# Shaping a minibinder against DNA-binding protein HU-beta

The target is DNA-binding protein HU-beta from Eubacteriales, or possibly one domain of it: METVNKKEFACKIAEKGGFYKKDAVKMTELFWETLLDYLSEGKKVNFYGIGHFELKTVREKEARNPKTGEPCIVPEHRKVKFYSSETLADRIEAE

The starting design is an 89-residue minibinder: SMRERFREFVKEISGGNPLAVELGDKVFDKMEERFDEKYSEEEKERLAQLVFLAFYLYHPLLVSQIENGMDEEEAAEIIVDAAEKVHNN

Folding the sequences together gives this model.
Amino acid sequence: METVNKKEFACKIAEKGGFYKKDAVKMTELFWETLLDYLSEGKKVNFYGIGHFELKTVREKEARNPKTGEPCIVPEHRKVKFYSSETLADRIEAE
Amino acid sequence: SMRERFREFVKEISGGNPLAVELGDKVFDKMEERFDEKYSEEEKERLAQLVFLAFYLYHPLLVSQIENGMDEEEAAEIIVDAAEKVHNN
Repeated sequence: METVNKKEFACKIAEKGGFYKKDAVKMTELFWETLLDYLSEGKKVNFYGIGHFELKTVREKEARNPKTGEPCIVPEHRKVKFYSSETLADRIEAE
Repeated sequence: SMRERFREFVKEISGGNPLAVELGDKVFDKMEERFDEKYSEEEKERLAQLVFLAFYLYHPLLVSQIENGMDEEEAAEIIVDAAEKVHNN
């Protein structure tokens, strides 16, 4: 499966919208920085027709070090989760 | 006109979403209000293209925020600010 990096994504935006690639790269960087700022503030970030991102608290738990196999404690931490909208799911299945 | 081209662009990229169209009109008003006296004609042409791009990227987020109670003027300001920030960097 091929992977698209951030630069390739921005270049596609430029192509689809008729924008300069340099501008699309800069604007994409600003966009993702804005997303990260909102998430850092603890806000849910929703995109119409796509889905939303939010921070979830994951409780402390016992686990194993994947490198050594030894038991360890994973302290409470936060993870970013993405939840797709029904609209996005429908669009993907209609292909 | 530039306003008409922007409105048609907004309709195309948003599928005619009424909130997106309304936001687009406010973005255009804010762009004119803030840029007309601040920038040269050449700079304003470039800034307008950056507003198109900023709208392209930001509108799914901002339409959702408006649906959840964000003031439309605030949403328009975010787009115009993004365009100006890219222009000045």

The target's site includes helix residues Ile13, Asp23, Met27, Leu30, Phe31 and Thr34, strand residues Val45, Asn46 and Phe47, and loop residues Phe19 and Tyr48. The binder meets it mainly through its third helix.

Every structure and outcome here is computed, and none is measured. Each variant places replacements in the binder and is compared with the best design so far.

## The third helix near the target's strands

Would N68D be expected to strengthen the binder's grip? Asn68, in the binder's third helix, has no stable contact with the target.

No, predicted binding stays roughly where it was. Aspartate finds no partner either, so its charge probably has nothing to act on. The replacement is not kept.

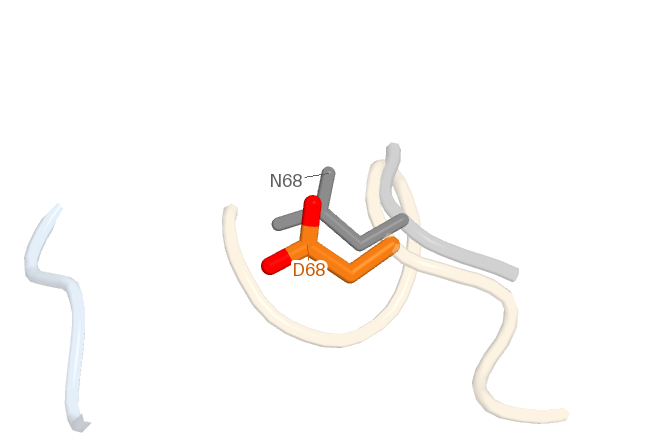
N68D, with no target residue near enough to draw; close-ups show old side chains in gray, new ones in orange and target residues in blue. The close-ups each come from a single predicted structure, whose polar contacts are dashed; the discussion ignores those that don't recur across predictions.

Is P60L good or bad for predicted binding? Pro60, in the same helix, rests on the target's Phe47 and shares a backbone hydrogen bond with its Tyr48.

Good, and Leu60 is carried forward. It keeps both interactions and adds side-chain contact with the target's Tyr48 and Ile50. The binder's Glu67 also meets that tyrosine, while its Asn17 lets go. Leucine probably covers this nonpolar surface better than proline's compact ring, and it generally suits a helix better.

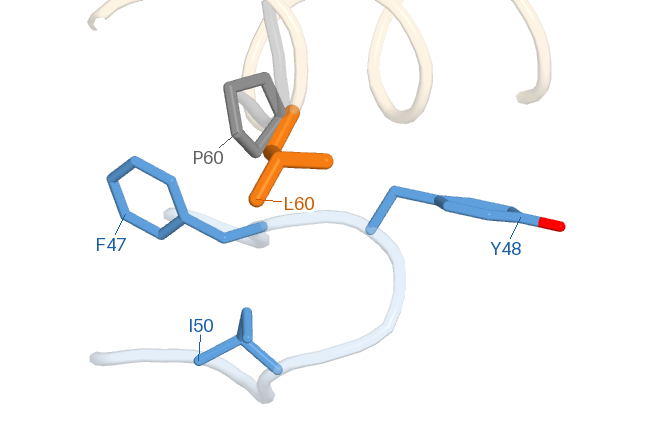
P60L beside the target's Phe47, Tyr48 and Ile50.

With Leu60 in place, does N68D improve predicted binding? The binder's Asn68 still lacks a steady partner.

No, it is roughly neutral and is set aside. Aspartate again makes no lasting contact. A hydrogen bond appears between the binder's Ser64 and the backbone of the target's Tyr48, without evident benefit.

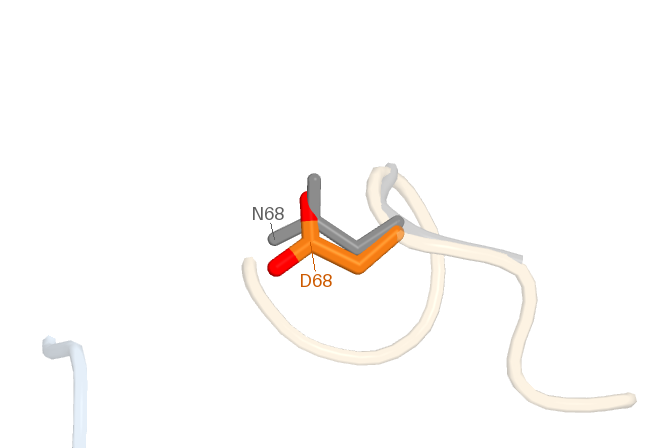
N68D, with no target residue within drawing range.

## The third helix across the site

Is L57M + V63I predicted to help or harm binding? In the binder's third helix, Leu57 lies against the target's Ile13 and Met27, and Val63 against its Tyr48.

Neither, really, so the pair is dropped. Met57 additionally reaches the target's Thr28 and Phe31, and Ile63 stays on Tyr48, but the binder's Leu50 loses the target's Met27. Touching more residues need not mean fitting better.

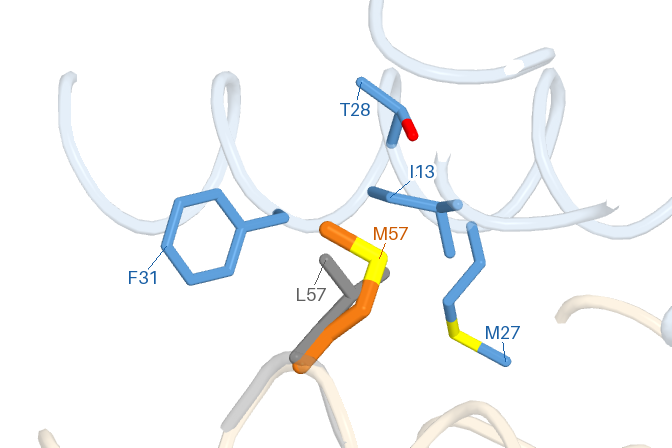
L57M among the target's Ile13, Met27, Thr28 and Phe31.

If the binder carried L50A + A54K + L61S, would its modelled binding get stronger? Along the third helix, Leu50 touches the target's Asp23 and Met27, Ala54 its Met27, and Leu61 its Phe47.

No, it is predicted to weaken sharply, and the variant is discarded. No reliable bound arrangement emerges. Shrinking both leucines probably removes nonpolar packing, while lysine brings bulk and charge where a methyl group met methionine. The blame cannot be divided among them.

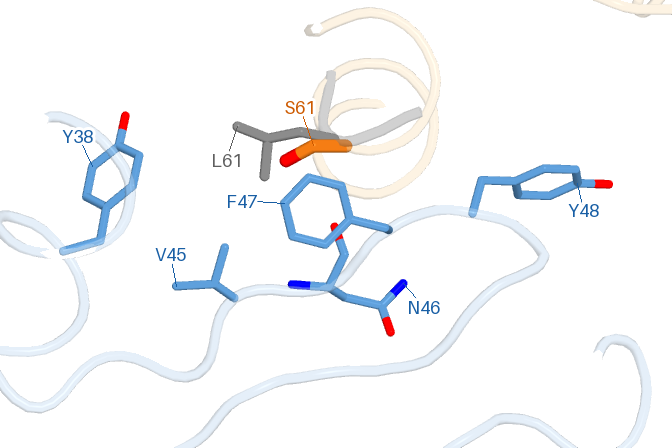
L61S, with the variant laid onto the earlier design's pose, near the target's Tyr38, Val45, Asn46, Phe47 and Tyr48.

## Aromatic residues facing the target's helices

Would Y56W + Y58F + A82V tighten the predicted grip? The binder's Tyr56 contacts the target's Ile13 and Phe19, and Tyr58 leans on its Phe31 and hydrogen-bonds to its Thr34. Ala82, in the binder's fourth helix, only grazes the target's Met27 and Leu30.

No, predicted binding barely moves, and none is retained. Trp56 extends to the target's Lys16 and Gly17, Phe58 trades the hydrogen bond to Thr34 for packing, and Val82 settles on Met27. The binder's Leu57 gains the target's Thr28, but its Phe9 loses Phe19. Gains and losses may cancel.

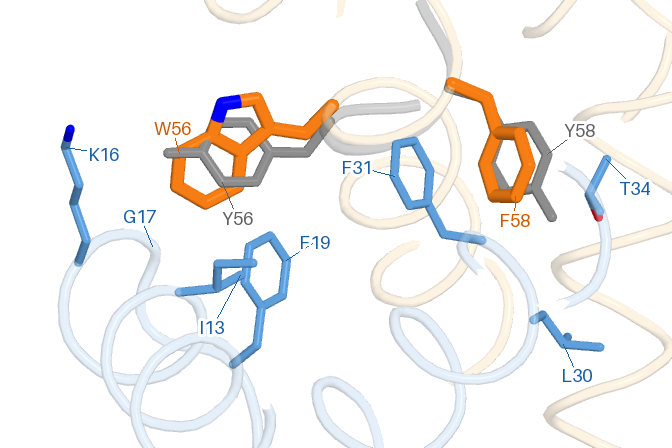
Y56W + Y58F with the target's Ile13, Lys16, Gly17, Phe19, Leu30, Phe31 and Thr34.

Is F9Y + R46I + Y58R good or bad for modelled binding? Phe9, in the binder's first helix, touches the target's Phe19. In the third, Arg46 forms a salt bridge with the target's Asp23, and Tyr58 engages its Phe31 and Thr34.

Bad, by a wide margin, so the variant is abandoned. Its placement on the target is too uncertain to describe. Isoleucine cannot make the salt bridge, arginine puts charge beside a nonpolar patch, and tyrosine adds a hydroxyl at an aromatic contact. Any of these could contribute.

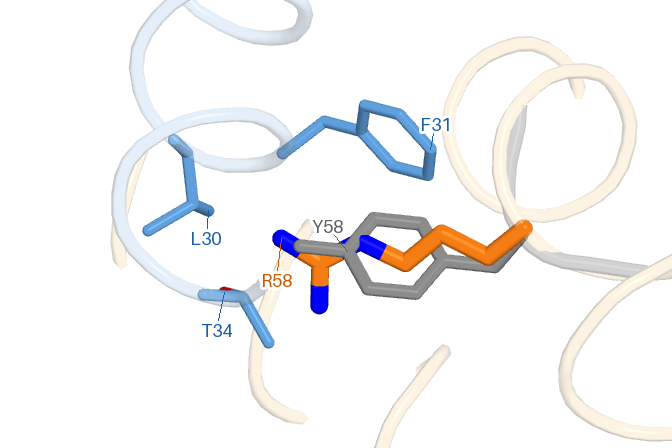
Y58R, with the variant superposed on the earlier design's pose, beside the target's Leu30, Phe31 and Thr34.

Does Y58F + S64G improve predicted binding? The binder's Tyr58 again starts on the target's Phe31 and Thr34, while Ser64, farther along the helix, touches and hydrogen-bonds to its Asn46.

Yes, and both replacements are carried forward. Phe58 nestles against the target's Met27, Phe31 and Thr34, and Gly64 bonds to Asn46 through its backbone. The binder's Asn17 regains the target's Tyr48 and its Leu61 reaches Phe31, though Leu60 leaves Phe47.

Phenylalanine may suit this largely nonpolar patch, and glycine may allow a closer approach. Y58F was also part of a neutral variant, however, and neither replacement is tested alone, so the credit stays with the pair.

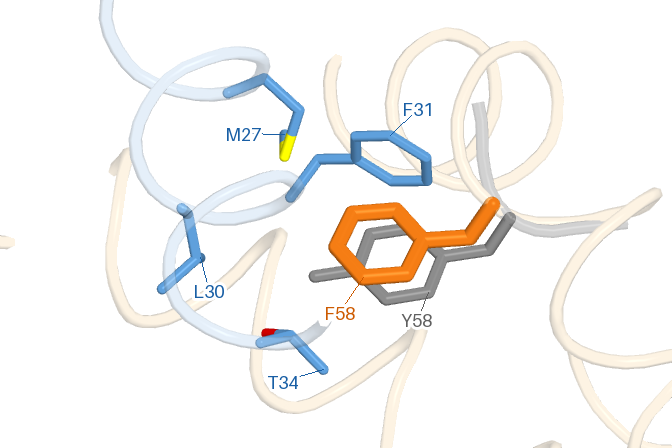
Y58F against the target's Met27, Leu30, Phe31 and Thr34.

## Around the target's Phe19 and Met27

Is L53S + L57M expected to help or harm binding? In the third helix, Leu53 spans the target's Phe19, Asp23, Ala24 and Met27, and Leu57 touches its Ile13 and Met27.

It harms predicted binding severely and is not kept. Ser53 retains only the target's Phe19, which the binder's Phe52 now loses. Met57 makes the same contacts as in the earlier neutral variant. Suspicion therefore falls on the small, polar serine, which probably leaves a hollow where leucine sat.

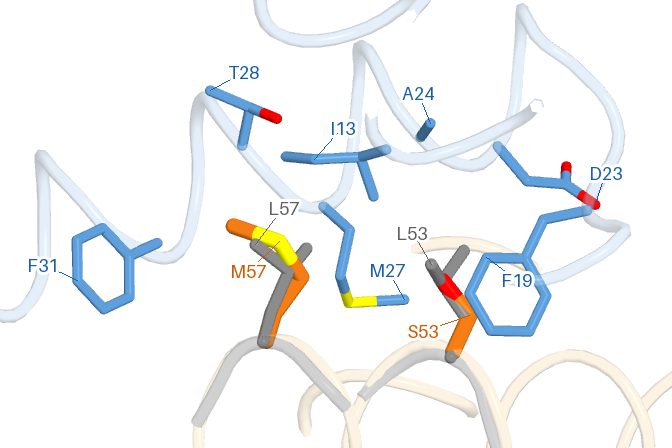
L53S + L57M with the target's Ile13, Phe19, Asp23, Ala24, Met27, Thr28 and Phe31.

If the binder carried Q49R, would its predicted binding get stronger? Gln49, in the third helix, only brushes the target's Phe19 and Tyr20.

No, it would stay about the same, so the best design so far stands. Arginine skims the same residues, apparently too loosely for its length or charge to matter.

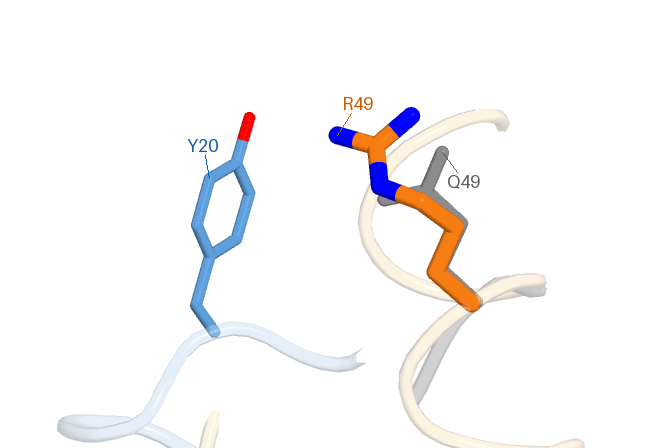
Q49R near the target's Tyr20.

Would Q49R + L57V + L61M strengthen the modelled grip? The binder's Gln49 sits at the fringe by the target's Phe19 and Tyr20. Leu57 contacts the target's Ile13 and Met27, and Leu61 its Phe31, Tyr38 and Phe47.

Yes, predicted binding strengthens, and all three are carried forward. Val57 adds the target's Thr28 and Phe31, and Met61 adds Val45, while Arg49 merely grazes Phe19. The binder's Gln65 now also rests on the target's Val45, though Leu60 loses Ile50.

Since Q49R alone was neutral, the gain probably comes from one or both of the others. Compact valine and flexible methionine may fit the nonpolar surface more snugly. Met57 reached the same residues as Val57 in a neutral variant, so those contacts alone do not explain the result.

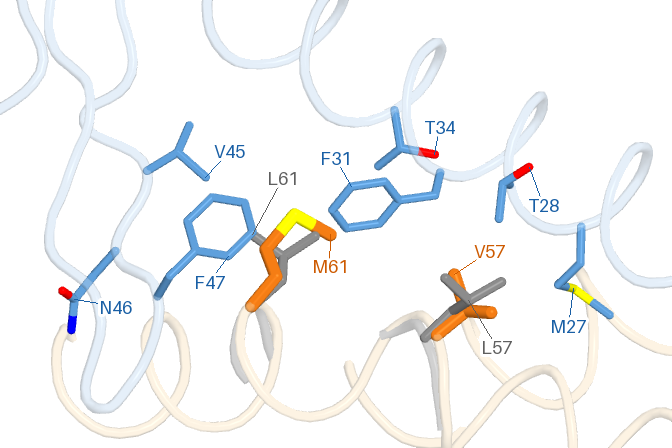
L57V + L61M with the target's Met27, Thr28, Phe31, Thr34, Val45, Asn46 and Phe47.

## Near the target's Lys44, Val45 and Asn46

Is K38R + Q65L good or bad for predicted binding? Lys38, in the binder's second helix, has no steady target contact. Gln65, in the third, touches the target's Val45 and hydrogen-bonds to the backbone of its Asn46.

Very bad, and the pair is dropped. The binder shifts, leaving Leu65 barely in reach of the target's Lys44 and Asn46, while Arg38 has no partner. The binder's Asn17 and Leu60 lose interactions with the target's Tyr48, and its Val57 loses Thr28. Leucine's inability to make glutamine's hydrogen bond is the likelier cause.

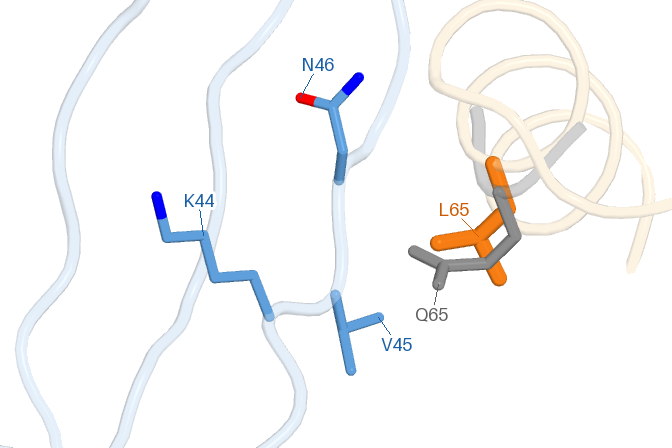
Q65L near the target's Lys44, Val45 and Asn46.

Does D36S + N68D improve modelled binding? Asp36, in the binder's second helix, makes no lasting target contact, and Asn68 now lightly brushes the target's Lys44 and Asn46.

No, it is roughly neutral and is not adopted. Ser36 has no partner. Asp68 forms a salt bridge with the target's Lys44, but the binder's Gln65 slips off Val45. A charge pair at the edge probably gains little in competition with water.

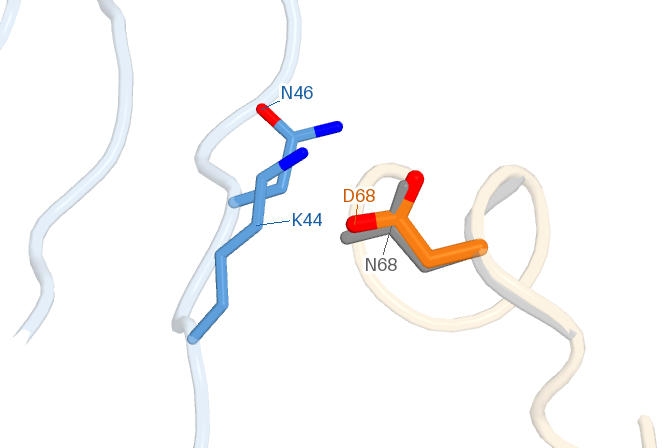
N68D beside the target's Lys44 and Asn46.

Is Q65L alone predicted to help or harm binding? The binder's Gln65 starts against the target's Val45, bonded to the Asn46 backbone.

It harms predicted binding greatly, so glutamine stays. Leu65 contacts the target's Tyr38 instead, the binder's Phe9 loses the target's Phe19, and its Asn17 loses Tyr48. This replacement is thus damaging without K38R. Glutamine's hydrogen bond plausibly holds the helix in position against the strand.

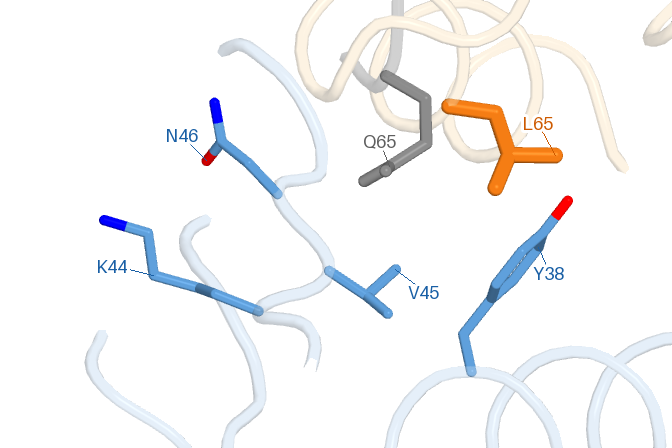
Q65L with the target's Tyr38, Lys44, Val45 and Asn46.

If the binder carried K26V + N68D + N89Q, would its computed binding get stronger? The binder's Lys26, in its second helix, has no stable target contact, and Asn68 skims the target's Lys44 and Asn46. The terminal Asn89 hydrogen-bonds through its backbone to the target's own Lys26.

No, it would stay about the same, and none is kept. Val26 finds no partner, Asp68 makes no salt bridge here, and Gln89 simply leans on the target's Lys26. The binder's Val57 loses the target's Thr28. The replaced positions seem too peripheral to matter much.

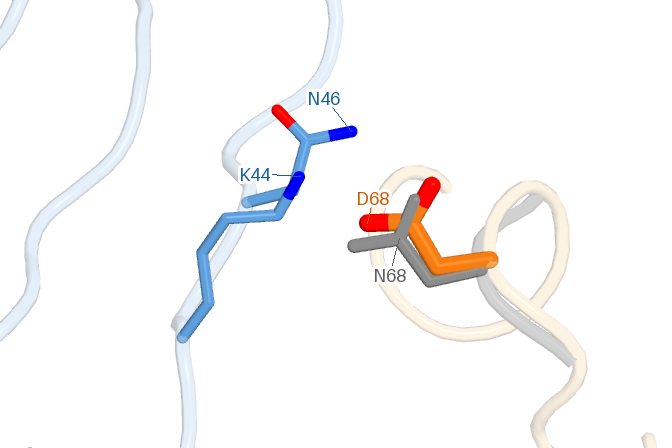
N68D near the target's Lys44 and Asn46.

Would N68D alone now strengthen the predicted grip? The binder's Asn68 still only grazes the target's Lys44 and Asn46.

No, predicted binding holds roughly level, and asparagine stays. The salt bridge to the target's Lys44 returns, and the binder's Gln65 again loses Val45. With or without that bridge, no variant containing Asp68 shows an advantage.

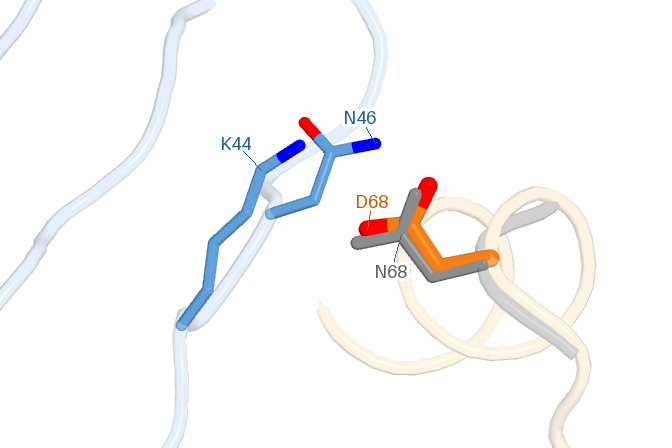
N68D alongside the target's Lys44 and Asn46.

## What this target wants from a binder

The best design overall carries Q49R + L57V + Y58F + P60L + L61M + S64G. It is predicted to bind far better than the start, with a confidently modelled interface.

Its sequence is: SMRERFREFVKEISGGNPLAVELGDKVFDKMEERFDEKYSEEEKERLARLVFLAFYVFHLMLVGQIENGMDEEEAAEIIVDAAEKVHNN

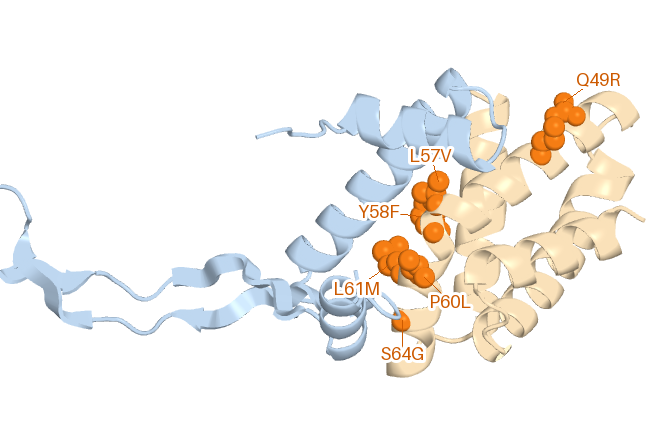
The whole final complex, with the target in pale blue, the binder in pale orange and side chains that differ from the start as orange spheres.

The predictions favor a nonpolar face on the binder's third helix. Leu53, Ala54, Val57 and Phe58 surround the target's Met27. Met61 bridges the target's Phe31, Tyr38, Val45 and Phe47, and Leu60 lies against its Tyr48. The binder's Phe9, Phe52 and Tyr56 provide aromatic cover for the target's Phe19. Of the retained replacements, only P60L shows a benefit on its own.

They also favor a few well-placed polar interactions. The binder's Gln65, bonded to the backbone of the target's Asn46, has the clearest support. The best design also keeps backbone bonds from Leu60 to the target's Tyr48 and from Gly64 to its Asn46, plus the salt bridge from Arg46 to its Asp23.

The predictions argue against leucine at binder position 65. They also discourage serine at 53 or 61 and positive charge at 54 or 58, although that evidence comes from combined replacements. Adding charge at the fringe, at position 49 or 68, brings no predicted gain by itself.